The target was the eukaryotic large ribosomal subunit protein eL38.

Target sequence: MPKQITEIKDFLVLARRKDAKIVKIKKNSLNVKFKVRCSRYLFTLVVNDKDKAEKLKQSLPPGIQVIELK

Starting nanobody, numbered sequentially: QVQLVESGGGLVQAGDSLRLSCAASGLTISKYNVGWFRQAPGREREFVASITLLDFIYYGTDSVKGRFAISRDNAKNTMYLQMNSLKPEDTAVYYCAAIRRIRGRMIVDYWGQGTQVTVSS

Predicted complex (target, then binder):
């Protein structure tokens, strides 16, 4: 089930869960979308500031797989 | 030029505490992921703890979590590792490191020189 979240801190809490395996990042012209699947939900965070998006990418858990999409 | 300089290591007894410091020059630690690794004799260097540029903290093992605490002081450009309830198995050379993620992988850009921590039983 898709779910949108609004806070970077909430995304990082989700990404630290044991059932979070992959974070997908898509850079669009106006924003950057971060997606993580936890249980049956697909959580999406939209980051409008590209500098904040880079900081979030750097702050993802060290053990999680990160895939940057076109 | 970038330098990371550790201090605060030494010889202590099991159960003691130590606080390691890592002073940085040539880089601004608030713009990096920074962390600590350690290497015991005959073993591979292992991840201990890190703090990200958004102040999120990660630990390498459960045995370290709850005993060690990483922090940083951006005004002093210095990071710290508080090590409590030390055990002989914590004996190692401790290195501070500046870390970033490149193409999904964590890469250490800069290493410190290392500081020896020895915990006797």
């Amino acid at each position: 089930m898709p779910k949108q979240i609004t806070e970077i801190k909430d995304f990082l809490v989700l990404a630290r869960r044991k059932d979070a395996k992959i974070v997908k990042i898509k850079k669009n012209s106006l924003n950057v979308k971060f997606k993580v699947r936890c249980s049956r939900y697909l959580f999406t965070l939209v980051v409008n500031d590209k500098d904040k998006a880079e900081k979030l990418k750097q702050s993802l858990p060290p053990g999680i797989q990160v895939i940057e999409l076109k | 030029q970038v330098q990371l300089v550790e201090s605060g290591g030494g010889l202590v007894q099991a159960g003691d505490s130590l606080r390691l410091s890592c002073a940085a020059s040539g880089l601004t630690i608030s713009k990096y992921n920074v962390g600590w690794f350690r290497q015991a004799p005959g073993r591979e260097r292992e991840f201990v703890a890190s703090i990200t540029l958004l102040d999120f903290i990660y630990y390498g093992t459960d045995s370290v979590k709850g005993r060690f605490a990483i922090s940083r002081d951006n005004a002093k450009n210095t990071m710290y590792l508080q090590m409590n309830s030390l055990k002989p198995e914590d004996t190692a050379v401790y290195y501070c490191a500046a870390i970033r993620r490149i193409r999904g992988r964590m890469i250490v850009d800069y290493w410190g020189q290392g500081t020896q921590v020895t915990v006797s039983s």

All structures and binding effects here were model predictions, and experiments might show something different.

Trial 1 combined Ile57Asn in CDR2 with Arg101Tyr in CDR3, and the variant was predicted to bind more weakly than the starting design. The binder's Arg101 had hydrogen-bonded to the backbone of target Lys57, Leu60 and Pro61, where a helix gave way to a loop, while Ile57 had reached target Arg16 through its own backbone. The variant had no reliable pose, but tyrosine's single hydroxyl probably could not replace arginine's several hydrogen-bond donors.

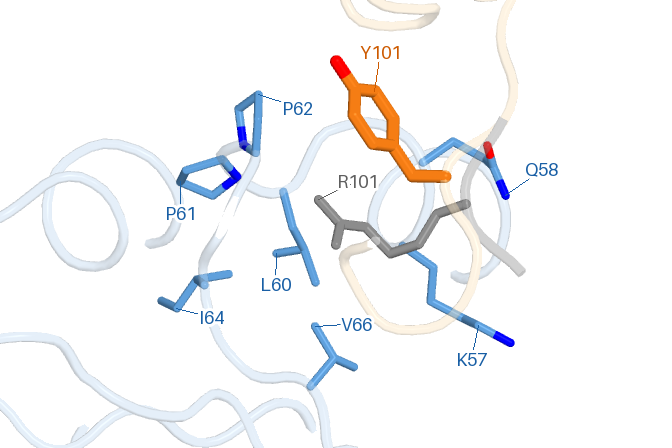
Arg101Tyr is shown near target Lys57, Leu60 and Pro61, with the old side chain gray, the new one orange and target residues blue. Each close-up shows one of several predicted models, with close polar atoms joined by dashes; the discussion ignores those that don't recur across predictions.

Trial 2 made two CDR2 edits, Phe56Lys and Tyr58Gly, and scored far below the start. Phe56 had rested against target Lys9 and Leu12. Tyr58 had lain across target Arg16, Leu60, Pro61 and Pro62 and hydrogen-bonded to the backbone of Ser59. Removing both rings likely stripped away much of the packing surface, and no dependable complex emerged.

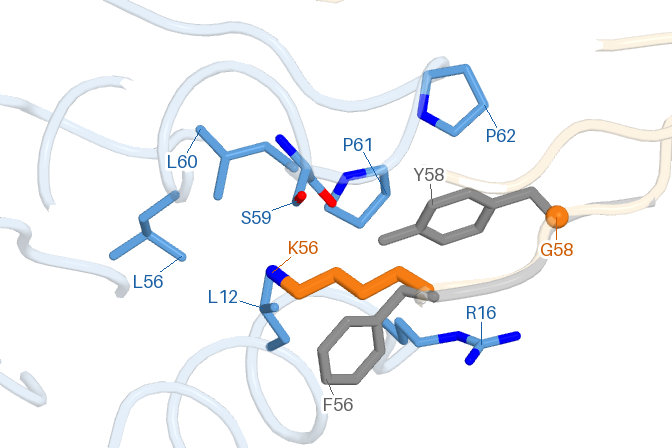
Tyr58Gly and Phe56Lys are overlaid on the earlier pose, beside target Leu12, Arg16 and Pro61.

In trial 3, Leu54Tyr with Met106Thr was disfavored by the calculation. Leu54 in CDR2 had sat against Lys55 and Ser59 on a target helix, and Met106 in CDR3 had touched target Pro62. Tyrosine may have been too bulky or threonine too short, but the variant's placement was too uncertain to tell.

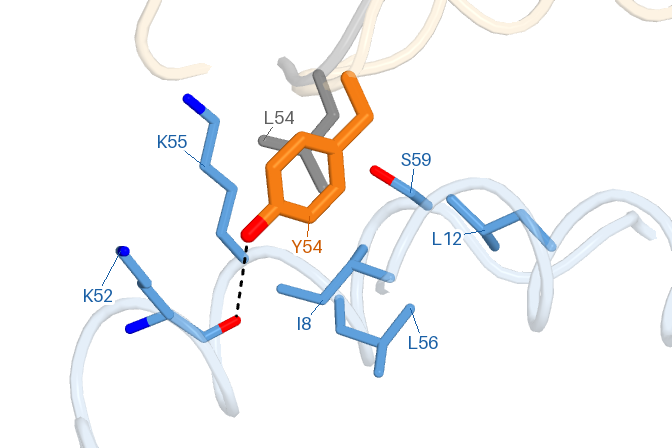
Leu54Tyr is shown with target Lys55, Leu56 and Ser59.

Trial 4 paired Asn33Tyr with Thr52Ile and was predicted to be severely damaging. Asn33 in CDR1 had hydrogen-bonded to the backbone of target Gln58, and Thr52 in CDR2 to target Ser59. No trustworthy pose was found. Isoleucine has no hydroxyl and tyrosine is much larger than asparagine, so the edits plausibly disrupted two neighboring polar contacts at once.

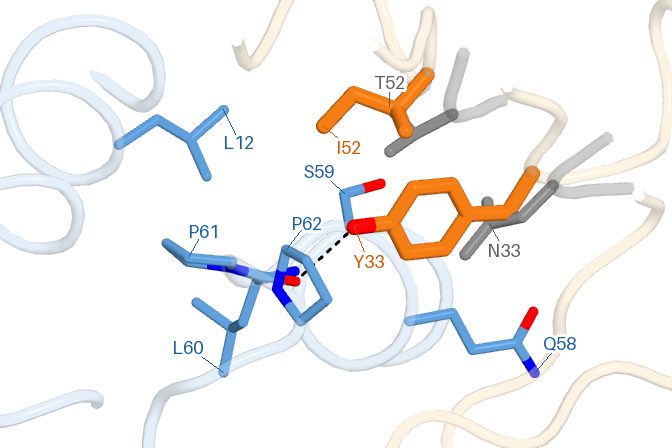
Asn33Tyr and Thr52Ile appear beside target Gln58 and Ser59.

With Leu54Ile and Arg103Val, trial 5 was predicted to bind far more weakly, leaving the starting design as the current lead. Arg103 in CDR3 had only grazed target Glu68, whereas Leu54 had packed against target Lys55 and Ser59. Isoleucine branches closer to the backbone and may have fitted that helix poorly. With two edits and no settled pose, however, the size of the drop went unexplained.

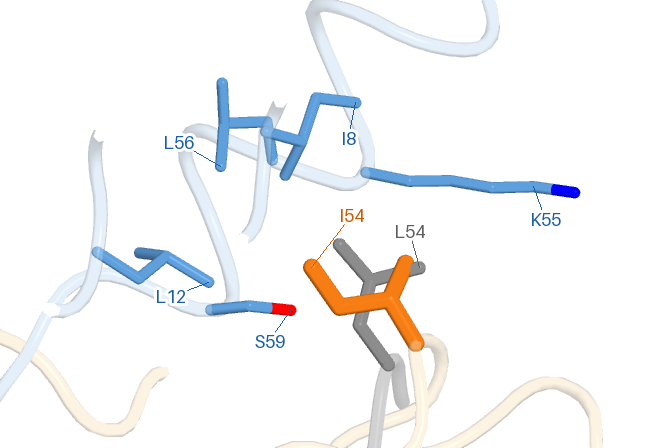
Leu54Ile is drawn with target Leu12, Lys55 and Ser59.

Trial 6 tested Ile57Gln alone, which was predicted to be tolerated and scored about level with the current lead. Glutamine kept the hydrogen bond to target Arg16. Because that bond came from the binder's backbone, the side chain probably mattered little, which also pointed to Arg101Tyr as the likelier problem in trial 1. The edit was not carried forward.

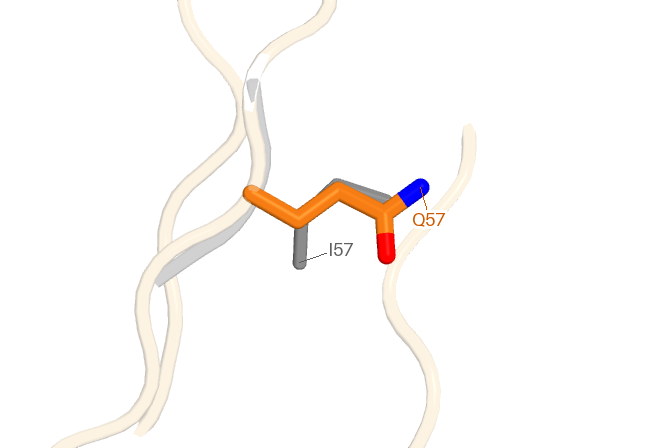
Ile57Gln is shown with no target residue close enough to draw.

Trial 7 introduced Tyr32Arg in CDR1, was favored by the calculation and became the current lead. Neither tyrosine nor arginine made a lasting contact with the target, but the binder's adjacent Asn33 now packed against target Gln58 in addition to hydrogen-bonding to it. The benefit may therefore have been indirect, through a small shift in how CDR1 presented Asn33.

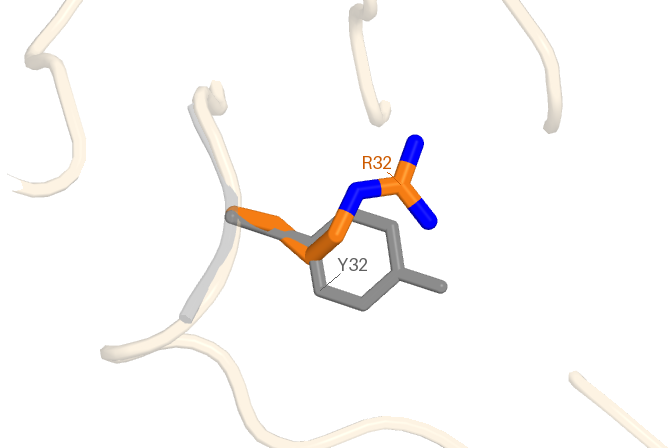
Tyr32Arg is shown without target residues, as none lay near enough.

Ile57Val and Tyr58Lys, tried together in trial 8, scored far below the current lead. The variant could not be placed reliably. Since binder position 57 had accepted glutamine, suspicion fell mainly on the lysine, which removed the ring covering the target's Leu60 to Pro62 loop and would have brought a positive charge close to target Arg16.

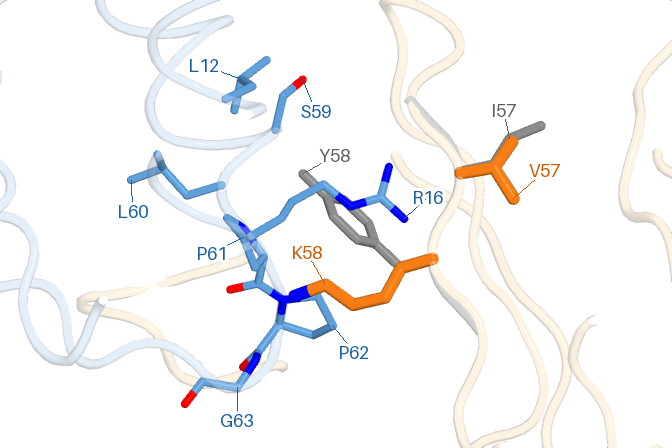
Tyr58Lys and Ile57Val are overlaid on the earlier pose, near target Arg16, Pro61 and Pro62.

Trial 9 combined Tyr58Trp with Arg103Tyr, and binding was predicted to be weaker. Tryptophan retained the packing against target Arg16, Leu60, Pro61 and Pro62, along with the hydrogen bond to the Ser59 backbone. Tyr103, like the arginine, only brushed target Glu68. The binder's Ile57 did lose its backbone hydrogen bond to target Arg16, suggesting that the larger ring was accommodated at a neighbor's expense.

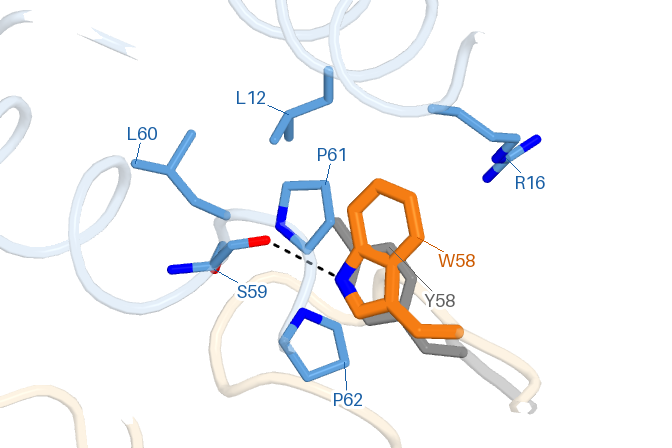
Tyr58Trp appears with target Arg16 and Ser59 through Pro62.

In trial 10, Tyr58Phe with Arg100Thr was disfavored. Phenylalanine preserved the ring packing but, lacking a hydroxyl, gave up the hydrogen bond to the backbone of target Ser59. Binder position 100 stayed in marginal contact with target Gln58. Next to it, Arg101 gained packing against target Gln58 but lost its contact with Val66 and its bond to the Lys57 backbone. Either edit could have been responsible.

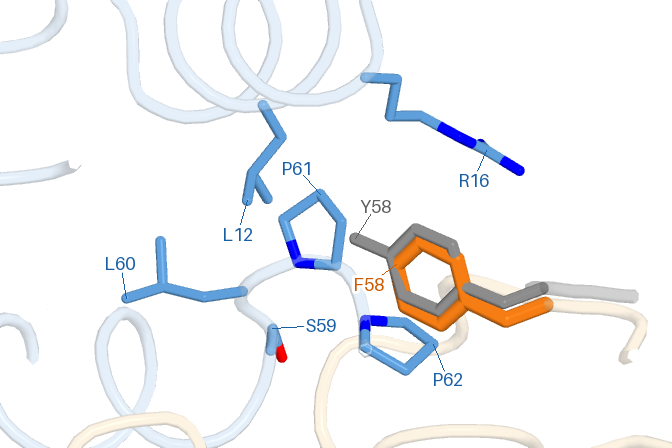
Tyr58Phe is shown beside target Arg16, Ser59 and Pro61.

Trial 11 brought together Asn33Ala and Tyr58Ile, a pair predicted to be highly damaging. Alanine could not supply the amide with which Asn33 had engaged target Gln58, and isoleucine offered neither tyrosine's flat face nor its hydroxyl. Although the variant yielded no clear pose, the result suggested that nonpolar side chains could not stand in for both of these polar ones.

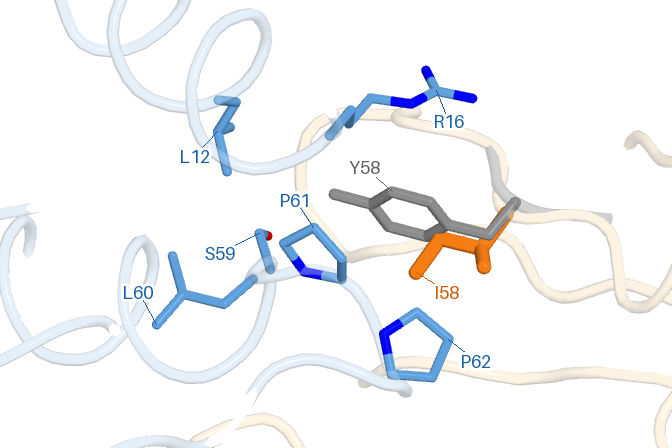
Tyr58Ile is overlaid on the earlier pose, with target Arg16, Ser59 and Pro62.

Trial 12, Thr52Val with Gly104Pro, scored far below the current lead. Valine resembles threonine in shape but has no hydroxyl to offer target Ser59. Gly104 had lain at the edge of the interface, near target Val66 and Glu68, where proline could have forced CDR3 into a different shape. No dependable structure was available to separate these explanations.

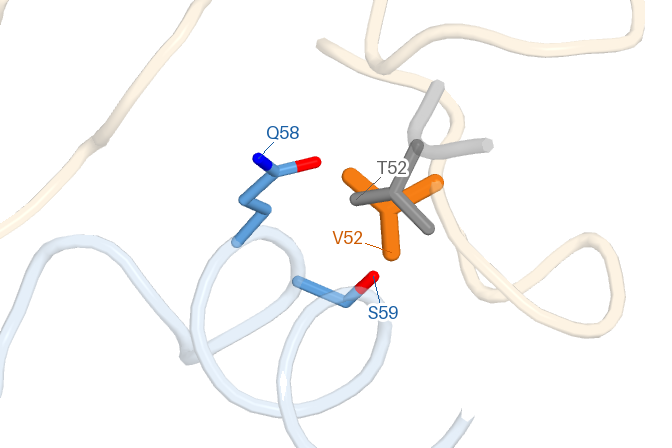
Thr52Val is drawn beside target Gln58 and Ser59.

Trial 13 made the CDR2 edits Ser50Val and Thr52Ser; the variant was predicted to bind more tightly and became the current lead, with Arg32 retained. Ser52 kept both the hydrogen bond and the packing with target Ser59. Val50 lightly touched target Pro62, whereas Ser50 had made no steady contact. Alongside the isoleucine and valine variants at position 52, this suggested that a hydroxyl mattered there and threonine's methyl was dispensable, though neither edit could be credited alone.

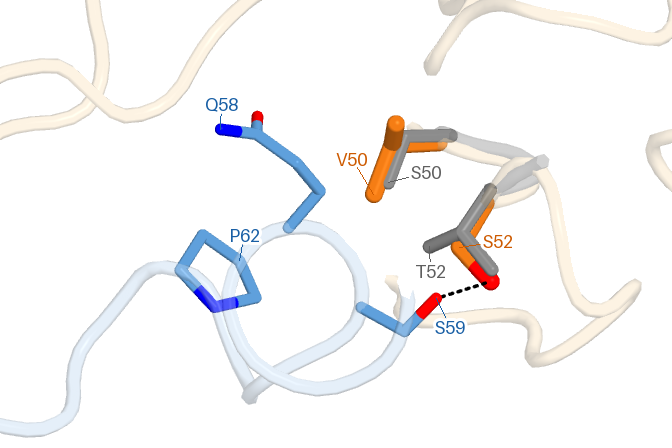
Thr52Ser and Ser50Val appear with target Gln58, Ser59 and Pro62.

In trial 14, Leu53Phe and Leu54Ile were strongly disfavored by the calculation. The two leucines had lined a target helix, Leu53 against Lys55 and Gln58, and Leu54 against Lys55 and Ser59. Both replacements were hydrophobic, yet no convincing pose remained, so shape probably mattered here. Leu54Ile had now appeared in two large losses, though never by itself.

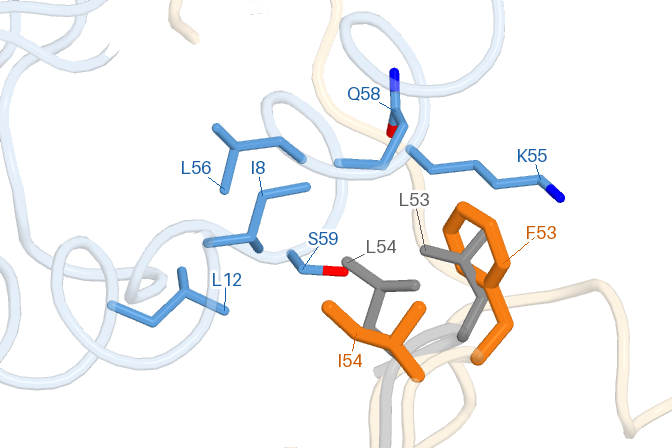
Leu54Ile and Leu53Phe are shown with target Lys55, Gln58 and Ser59.

Trial 15 paired Tyr58Asp with Arg101Lys and scored above the current lead, so both edits were carried forward. Asp58 formed a salt bridge with target Arg16 and still packed against Pro61 and Pro62, though tyrosine's contacts with Ser59 and Leu60 were gone. Lys101 kept hydrogen bonds with target Gln58 and Leu60 and packed against Gln58, but gave up arginine's contacts with Lys57, Pro61 and Val66.

Elsewhere, the binder's Phe56 extended its packing to target Val13 and Arg16, while Ile57 lost its bond to target Arg16 and Met106 left target Pro62. The salt bridge and the broader Phe56 contact plausibly outweighed these losses. That reading fitted the glycine, lysine and isoleucine variants at binder position 58, which had removed the ring without supplying a complementary charge, but the contribution of Lys101 was not isolated.

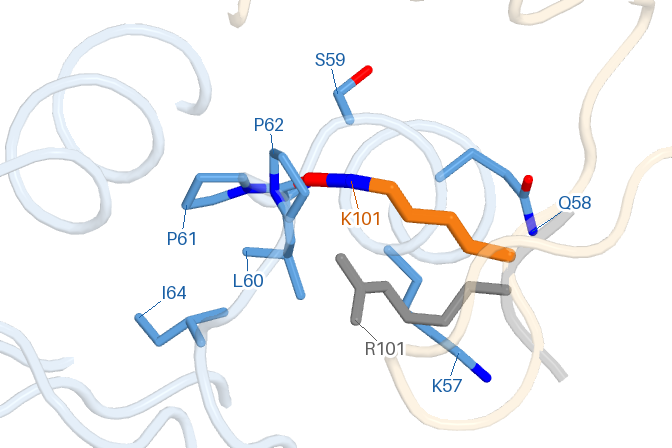
Arg101Lys is drawn with target Lys57, Gln58, Leu60 and Pro61.

Trial 16 made the single CDR3 edit Arg100Glu, which was predicted to bind far more weakly and was not kept. Arg100 had only skimmed target Gln58, and the variant had no reliable pose, so direct contacts did not explain the loss. Reversing the charge may have disturbed the loop that positioned the binder's Lys101.

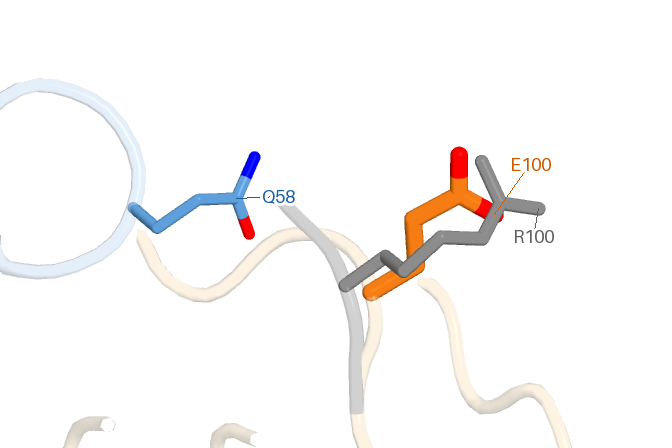
Arg100Glu is overlaid on the earlier pose, next to target Gln58.

The best design was the one from trial 15, carrying Tyr32Arg, Ser50Val, Thr52Ser, Tyr58Asp and Arg101Lys. It was predicted to bind far more tightly than the start, with a confidently modelled interface.

Final sequence: QVQLVESGGGLVQAGDSLRLSCAASGLTISKRNVGWFRQAPGREREFVAVISLLDFIDYGTDSVKGRFAISRDNAKNTMYLQMNSLKPEDTAVYYCAAIRKIRGRMIVDYWGQGTQVTVSS

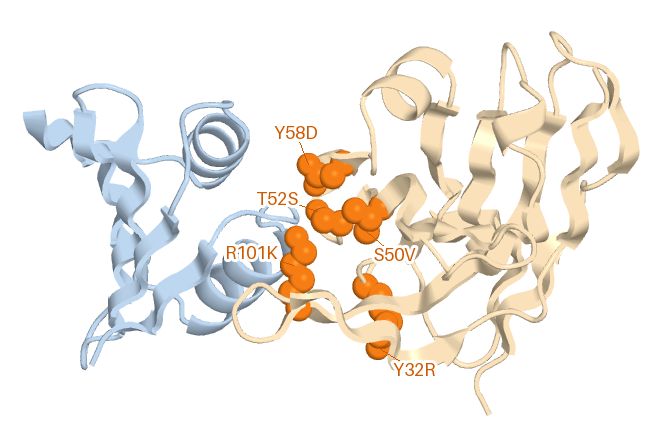
The whole final complex is shown with the target pale blue, the binder pale orange and side chains that differ from the start as orange spheres.

Overall, the predictions favored a binder that spanned the target's Lys9 to Arg16 helix and its Lys55 to Pro62 helix and loop. Hydrophobic packing came from the binder's Phe56 on the first helix, Leu53 and Leu54 on the second, and framework Phe47 on Pro62. Around target Gln58, Ser59 and Leu60, the preferred partners were polar: an amide at binder position 33, a small hydroxyl side chain at 52 and a long, positively charged donor at 101. Facing target Arg16, binder position 58 did best as aspartate, tested only together with Lys101, with tyrosine as the earlier workable choice. Arginine was favored at binder position 32 despite making no steady contact.

The clearest edit to avoid was Arg100Glu, a warning that an acidic residue did not suit every site facing this basic target. On the evidence of paired edits, the predictions also argued against removing the hydroxyl at binder position 52, replacing Asn33 or Phe56, reshaping the two leucines, putting tyrosine at 101 or proline at 104, and giving up the ring at 58 without providing a charged partner for target Arg16.